A single tyrosine, on a strand of the target, lay against both the heavy and light chains of our starting antibody Fv. That target was a DUF1573 domain-containing protein from Sphingobacteriaceae. Every structure and outcome here was computed, and none was checked by experiment.

The target: MKNIILIITFFTILSQQFPTLEFDKKIYDFKKIKPNTTVTATFKLTNKSNKVPLIIYSVSTTCGCTTAKAPKIIKPSQSDFIIIKFDSRGYNGLINKDIVVITNTKNEYDKLTIKGNVSN

The starting design: VH: QVQLQQPGAELVRPGASVKLSCKASGYTSDIYFMNWFKQRPDQGLEWIGRIQNIIGQTHYNQKFKDKAILTVDRSSSTAYMQLSSLTSEDSAVYYCTREDGGVNRYTGMAYWGQGTSVTVSS VL: DVVMTQTPLSLPVSLGDQASISCRSSQTLDPILSAFFFHWYLQKPGQSPKLLIYKASNRASGVPDRFSGSGSGTDFTLKISRVEAEDLGVYFCSQDPVSSVTFGGGTKLEIK

This is the structural model for those sequences.
């Protein structure tokens, strides 16, 4: 019995482990956005793993109207931020922009969204 | 600029093993996967697997999981692929390649080694 | 298993012609993600492959603007507006999600 339990535990320990990533939110609504300005959304990330570093391979947007600043690595049990800036020049009305976050987590990616309405 | 250096050729006997190296220079502090590909003459590219350069996390093509072992030595910025139980079907050019880990991260395989030609002959 | 099907397998052209290469993925990713992981490569004779287009439509550094990529979902296209001699070789499409990488079988662009 001990040997069987030890073998099972040993195989479990040897399996590849993934960090767990928690966001404070995945959608940020600016509500009203003034024309010809830059607005900023902040997303808090926490690495819930106590052993495995969280690696952020990419934070990508679908247009040149947004830029992202993100950490490369978040140590076990640490938190950090993804900062998204949206430039409203050339926009009028509702906006909805997706951000793809690619990581070493088991599900590989998360989708963040910024929303708002560019109006006077 | 990133450069990936691979030995030009390896001649090995059937049943033996070989350990292929890929030494990175230039922006080696970047975070990336080192990928390995097999290409036989006049044939396409087969992805063998990839290894994350910082934490050593690996992903393998199921076809190669019993053939290839990927490792990385961070101190020398060198990735390795060991191929075991070699047969004539393992005769091919083997490439190492990585993505751009800089500002435009995860942009496909931006950097390729020149390839190592492995010949398995009796 | 993911399969990437390129058409045509061989594309004979005259210099100055327009060329078009298609790639279909059997993988059904979220349409936004499918383009993020989709790339084109060119392998010239005797050389290593070289990244040509990344994320479906972005030209890699040093790639001339006669190359353009488009597509989403499962269907992607590479176009060359005016083929030059340096463009000859084998073109590969690829998808590379984090856990796996798949290449198409290749399209040989050659002088007829």
């Amino acid at each position: 019995m001990k040997n069987i339990i030890l073998i099972i535990t040993f195989f479990t320990i040897l399996s590849q482990q993934f960090p767990t990533l928690e966001f404070d939110k995945k959608i940020y609504d600016f509500k009203k956005i003034k024309p010809n300005t830059t607005v900023t959304a902040t997303f808090k990330l926490t690495n819930k793993s106590n052993k495995v570093p969280l690696i952020i391979y990419s934070v990508s947007t679908t247009c040149g109207c947004t830029t992202a600043k993100a950490p490369k690595i978040i140590k076990p049990s640490q938190s950090d931020f993804i900062i998204i800036k949206f430039d409203s020049r050339g926009y009028n009305g509702l906006i909805n922009k997706d951000i793809v976050v690619i990581t070493n987590t088991k599900n590989e990616y998360d989708k963040l969204t910024i929303k708002g309405n560019v109006s006077n | 600029q990133v450069q990936l250096q691979q030995p030009g050729a390896e001649l090995v006997r059937p049943g033996a093993s070989v350990k292929l190296s890929c030494k990175a220079s230039g922006y080696t502090s970047d975070i990336y996967f080192m990928n390995w590909f097999k290409q036989r003459p006049d044939q396409g590219l087969e992805w063998i697997g990839r290894i994350q350069n910082i934490i050593g996390q690996t992903h393998y093509n199921q076809k190669f999981k019993d053939k290839a072992i990927l490792t990385v030595d961070r101190s020398s910025s060198t990735a390795y692929m060991q191929l075991s139980s070699l047969t004539s079907e393992d005769s091919a050019v083997y490439y190492c390649t990585r993505e751009d880990g800089g500002v435009n991260r995860y942009t496909g395989m931006a950097y390729w080694g020149q390839g190592t030609s492995v010949t398995v002959s009796s | 298993d993911v399969v990437m099907t390129q058409t045509p397998l061989s594309l004979p052209v005259s210099l100055g012609d327009q060329a078009s290469i298609s790639c279909r993925s059997s993988q059904t990713l979220d349409p936004i993600l499918s383009a993020f992981f989709f790339h084109w490569y060119l392998q010239k004779p005797g050389q290593s492959p070289k990244l040509l287009i990344y994320k479906a439509s972005n030209r890699a550094s040093g790639v001339p603007d006669r190359f353009s990529g488009s597509g989403s979902g499962t269907d992607f296209t590479l176009k060359i507006s005016r083929v030059e001699a340096e463009d000859l070789g084998v073109y590969f499409c690829s998808q590379d999600p984090v856990s796996s990488v798949t290449f198409g079988g290749g399209t040989k662009l050659e002088i007829k």

Numbering ran sequentially along each chain, which made our tyrosine target Tyr57. Heavy Ile31, Phe33 and Gln52 and light Val98 surrounded it, while the light chain also reached target Val100, Ile102, Glu108 and Tyr109. Each variant was built on the best design so far, the working design.

## Variant 1: heavy 29, 55 and 57

Together, heavy S29E, I55E and Q57R appeared beneficial to predicted binding. Heavy Ile55 had rested on target Pro53 and Ile55. The glutamate kept the latter contact and hydrogen-bonded to target Tyr57 and Asn104. Heavy Arg57 turned glancing contacts into a hydrogen bond to the target Gln17 backbone and packing against target Phe18. Heavy Glu29 merely brushed target Lys72. Satisfying those polar groups probably helped, and all three swaps were carried forward.

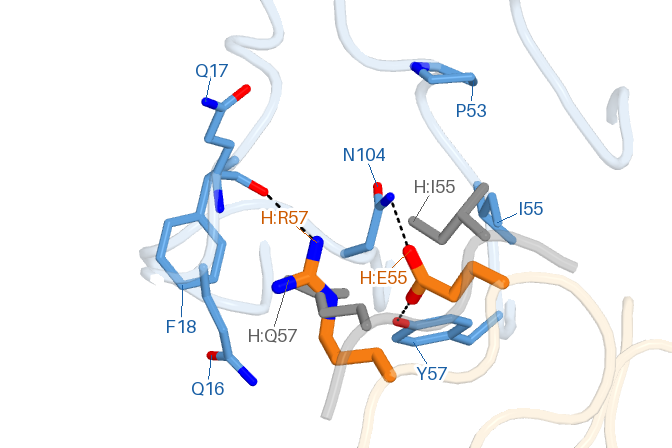
Heavy I55E and Q57R near target Gln17, Phe18, Tyr57 and Asn104, with old side chains gray, new ones orange and target residues blue. The close-ups each come from a single predicted structure, whose polar contacts are dashed; only those that persist from model to model count as bonds in the text.

## Variant 2: heavy 57, light 33 and 99

Against the target, the form with heavy R57K and light L33F and S99G was predicted to perform far worse than the working design. Lysine kept the charge but lost arginine's bond to target Gln17, and glycine lost serine's bond to target Glu108. Light Phe33 covered target Val100 and Tyr109 as leucine had, so the missing hydrogen bonds seemed the likelier cause.

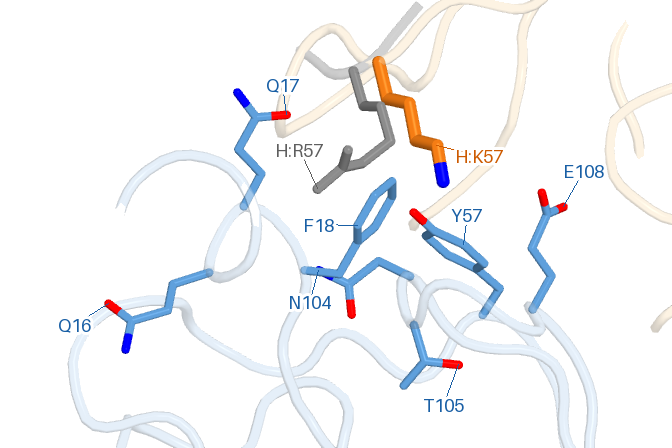
Heavy R57K near target Gln17, Phe18 and Asn104.

## Variant 3: heavy 57, light 98

As for heavy R57I with light V98Y, the variant was predicted to bind far more loosely. It gave no reliable pose, so contacts could not explain the drop. Chemically, isoleucine could not supply arginine's hydrogen bond, and tyrosine needed more room than valine beside target Glu108.

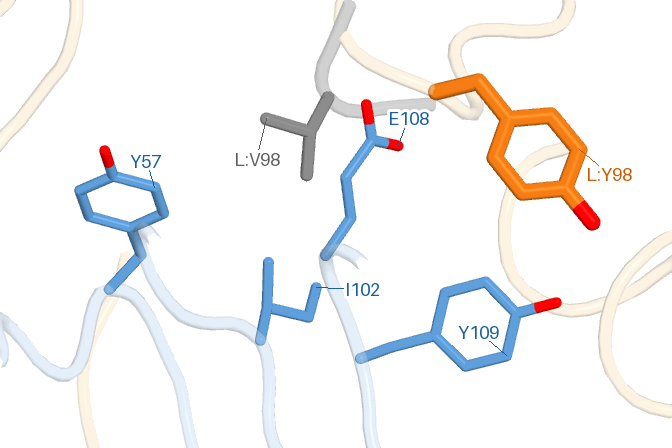
Light V98Y, laid onto the earlier pose, near target Tyr57, Ile102 and Glu108.

## Variant 4: heavy 59 and 101

If heavy H59Y and G101L were made, the prediction said, binding would probably improve. Histidine had lacked a steady partner, whereas heavy Tyr59 hydrogen-bonded to target Tyr57. Heavy Leu101 packed against that same tyrosine, which glycine had only grazed. Enclosing a residue both polar and aromatic plausibly explained the gain, and both swaps joined the working design.

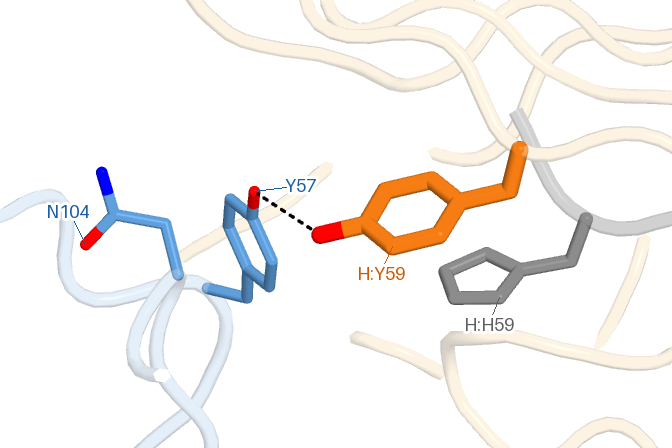
Heavy H59Y beside target Tyr57 and Asn104.

## Variant 5: heavy 105, light 98

Heavy R105I with light V98I appeared detrimental to modelled binding. Heavy position 105 lost its backbone hydrogen bond to target Ser58, while light Ile98 added target Ile102 to valine's contacts. Elsewhere, heavy Tyr59 lost its bond and light-chain packing on target Val100 fell away. Those losses apparently outweighed the scattered gains.

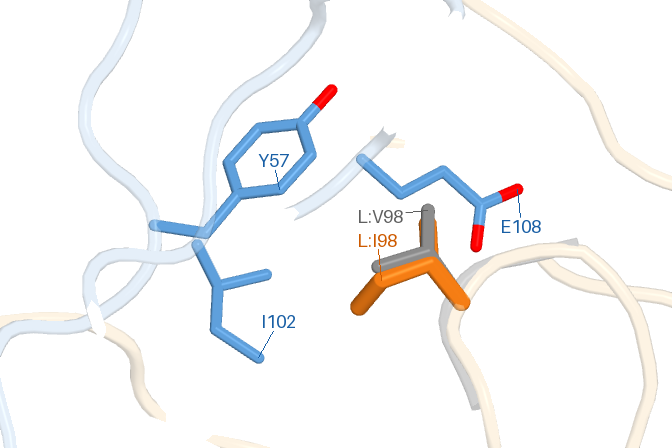
Light V98I among target Tyr57, Ile102 and Glu108.

## Variant 6: heavy 29 and 103, light 55

The form with heavy E29S and V103M and light K55Y performed worse than the working design in the prediction. Methionine kept valine's contact with target Ala68 but traded target Ala70 for Val59. Serine gave up a faint touch on target Lys72, and light Tyr55 bonded to target Ser60 as lysine had. These small shifts identified no clear cause.

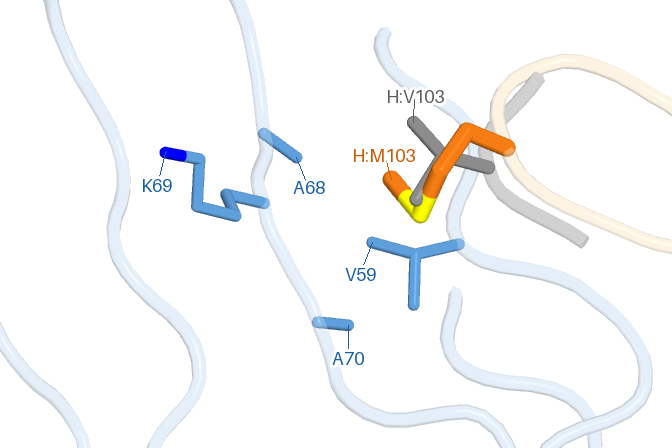
Heavy V103M near target Val59, Ala68 and Ala70.

## Variant 7: light 97 and 98

With light P97L and V98I, the variant was expected to bind much like the working design, which stayed unchanged. Leucine just reached target Glu108. Isoleucine exchanged packing on target Tyr57 for Ile102 and added a backbone hydrogen bond to target Glu108. That tolerance cast suspicion on heavy R105I in variant 5, unless leucine was compensating here.

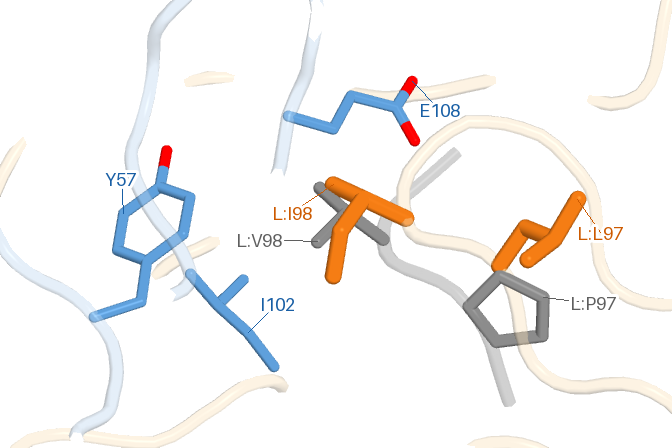
Light V98I and P97L near target Tyr57, Ile102 and Glu108.

## Variant 8: heavy 102, light 99

If heavy G102M and light S99G were made, predicted binding would be severely compromised. Heavy Gly102 had hydrogen-bonded to target Tyr57, backbone to backbone. With methionine that bond disappeared, as did the one from heavy Tyr59, perhaps because a long side chain hindered the loop's close approach. Light Gly99 held target Glu108 through backbone alone, so the missing hydroxyl might also have mattered.

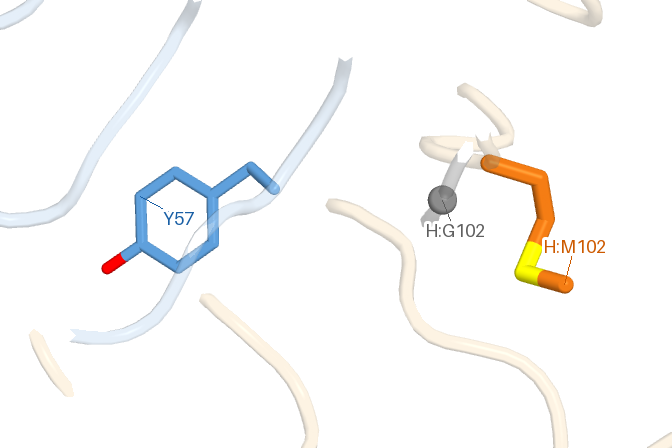
Heavy G102M beside target Tyr57.

## Variant 9: heavy 57 and 102

Heavy R57Y with G102R appeared highly detrimental to computed binding. The new tyrosine left target Gln17 and Phe18 for target Ile55, and another long side chain at heavy 102 lost the backbone pairing. Heavy Glu55 also lost its bonds to target Tyr57 and Asn104, suggesting that the disruption had spread.

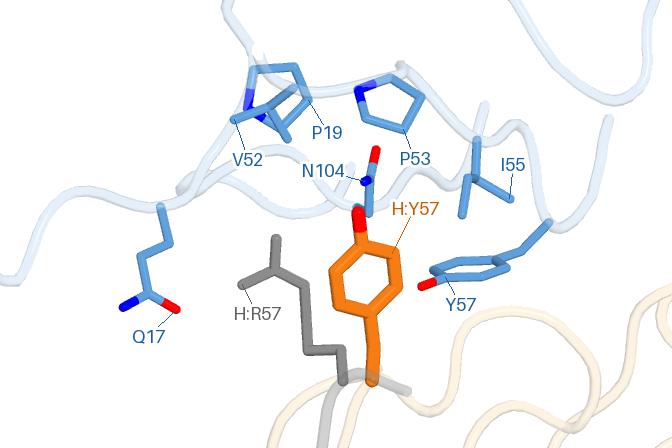
Heavy R57Y near target Gln17, Ile55 and Tyr57.

## Variant 10: heavy 52 and 57, light 98

Against the target, the form carrying heavy Q52W and R57Y and light V98F was predicted to perform worse than the working design. The pose changed. Heavy Trp52 met target Pro53 and Ile73 instead of Tyr57, and heavy Tyr57 abandoned arginine's partners for target Val52 and Pro53. Light Phe98 kept target Tyr57 but exchanged Glu108 for Phe18 and Asn104. The added rings may not have fitted the earlier arrangement.

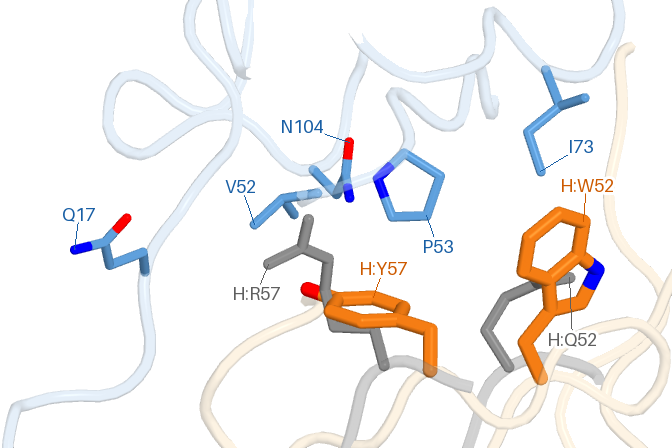
Heavy R57Y and Q52W near target Val52, Pro53 and Ile73, with the old binder laid onto the new pose.

## Variant 11: heavy 30 and 102

As for heavy D30N with G102T, the modelled binding was looser. Threonine preserved the backbone pairing with target Tyr57 and added a backbone bond to target Ser58, yet heavy Tyr59 again lost its hydrogen bond. Asparagine removed a negative charge near target Lys72. Either swap could have been responsible, but keeping the pairing was evidently not enough.

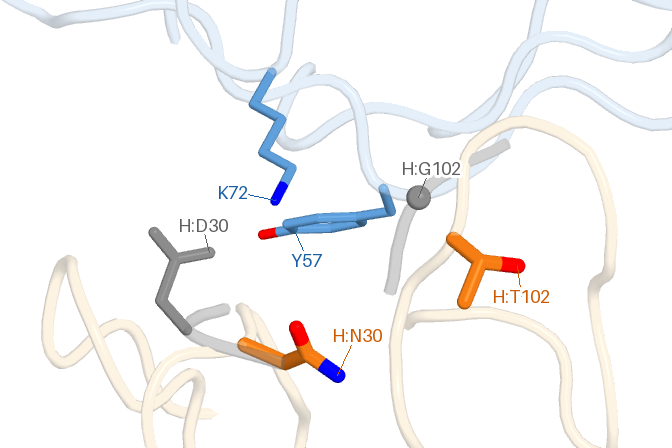
Heavy G102T and D30N with target Tyr57 and Lys72.

## Variant 12: heavy 55 and 106

Were heavy E55R and Y106N made, binding would be expected to suffer badly. Arginine reversed the charge and lost glutamate's bonds to target Tyr57 and Asn104, probably because its side chain could donate hydrogen bonds but not accept them. The small asparagine only skimmed target Ser58 and Ile102, where the tyrosine ring had packed.

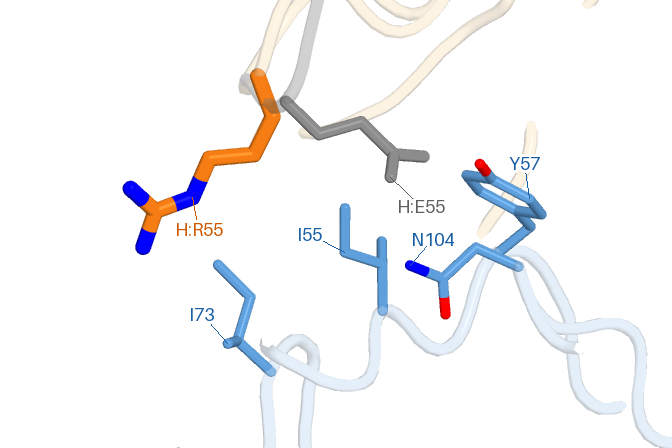
Heavy E55R near target Ile55, Tyr57 and Asn104.

## Variant 13: heavy 59, light 30

Heavy Y59F with light D30V appeared inconsequential for predicted binding, and neither was kept. Phenylalanine lost the hydrogen bond to target Tyr57, while valine traded a salt bridge with target Lys111 for packing on target Tyr109. Both polar links thus seemed dispensable or replaceable, so losing the heavy Tyr59 bond probably did not alone explain the earlier setbacks.

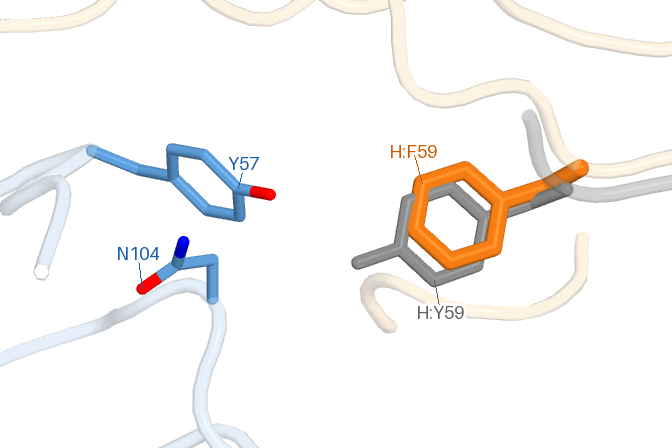
Heavy Y59F beside target Tyr57 and Asn104.

## Variant 14: heavy 52, light 97

The form with heavy Q52M and light P97L was predicted to perform better than the working design, and replaced it. Methionine lay against target Tyr57 as glutamine had, perhaps offering the ring a better, less polar surface. Leucine grazed target Glu108, where proline had made no steady contact. Its neutral showing in variant 7 hinted at methionine, but neither swap was tested alone.

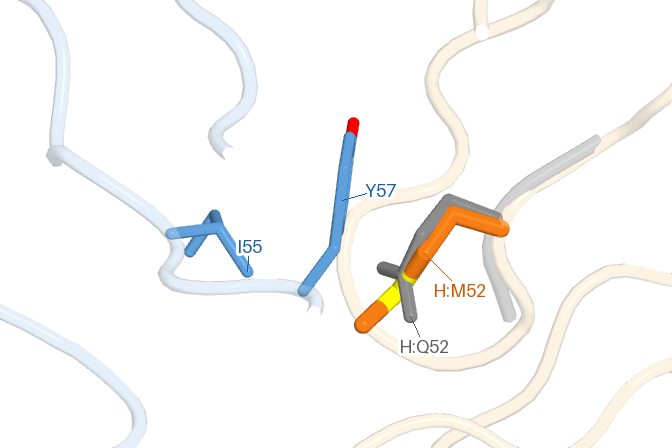
Heavy Q52M near target Ile55 and Tyr57, with the old binder laid onto the new pose.

## What the predictions favored

Variant 14 was the best overall, predicted to be far better than the start. It carried heavy S29E, Q52M, I55E, Q57R, H59Y and G101L, plus light P97L.

Its sequence: VH: QVQLQQPGAELVRPGASVKLSCKASGYTEDIYFMNWFKQRPDQGLEWIGRIMNIEGRTYYNQKFKDKAILTVDRSSSTAYMQLSSLTSEDSAVYYCTREDLGVNRYTGMAYWGQGTSVTVSS VL: DVVMTQTPLSLPVSLGDQASISCRSSQTLDPILSAFFFHWYLQKPGQSPKLLIYKASNRASGVPDRFSGSGSGTDFTLKISRVEAEDLGVYFCSQDLVSSVTFGGGTKLEIK

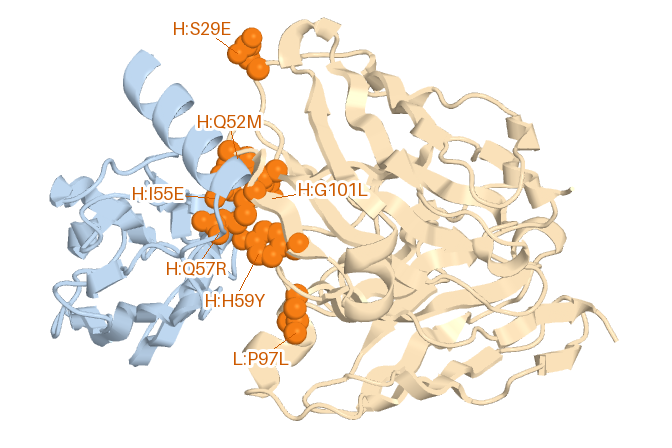
The whole final complex, with the target pale blue, the binder pale orange and side chains that differ from the start as orange spheres.

Because swaps always came in groups, the lessons for single positions remained inferences. The predictions favored surrounding target Tyr57 with hydrophobic side chains, namely heavy Phe33, Met52 and Leu101 and a modest aliphatic residue at light 98. Alongside, they favored an acceptor, heavy Glu55, for target Tyr57 and Asn104, and heavy Arg57 for target Gln17 and Phe18.

They also favored a heavy-chain loop lying close along target Tyr57 to Val59, with backbone bonds from heavy Gly102, Asn104 and Arg105. Heavy Tyr106 and light Leu33, Phe36 and Phe37 covered the hydrophobic patch of target Val100, Ile102 and Tyr109, while light Ser99 offered target Glu108 a hydroxyl. Heavy 59 and light 30 seemed more forgiving.

The changes to avoid, by these predictions, were replacing heavy Arg57, even with lysine, adding a side chain at heavy 102, reversing the charge at heavy 55 while shrinking heavy 106, cutting light Ser99 to glycine, and putting an aromatic ring at light 98.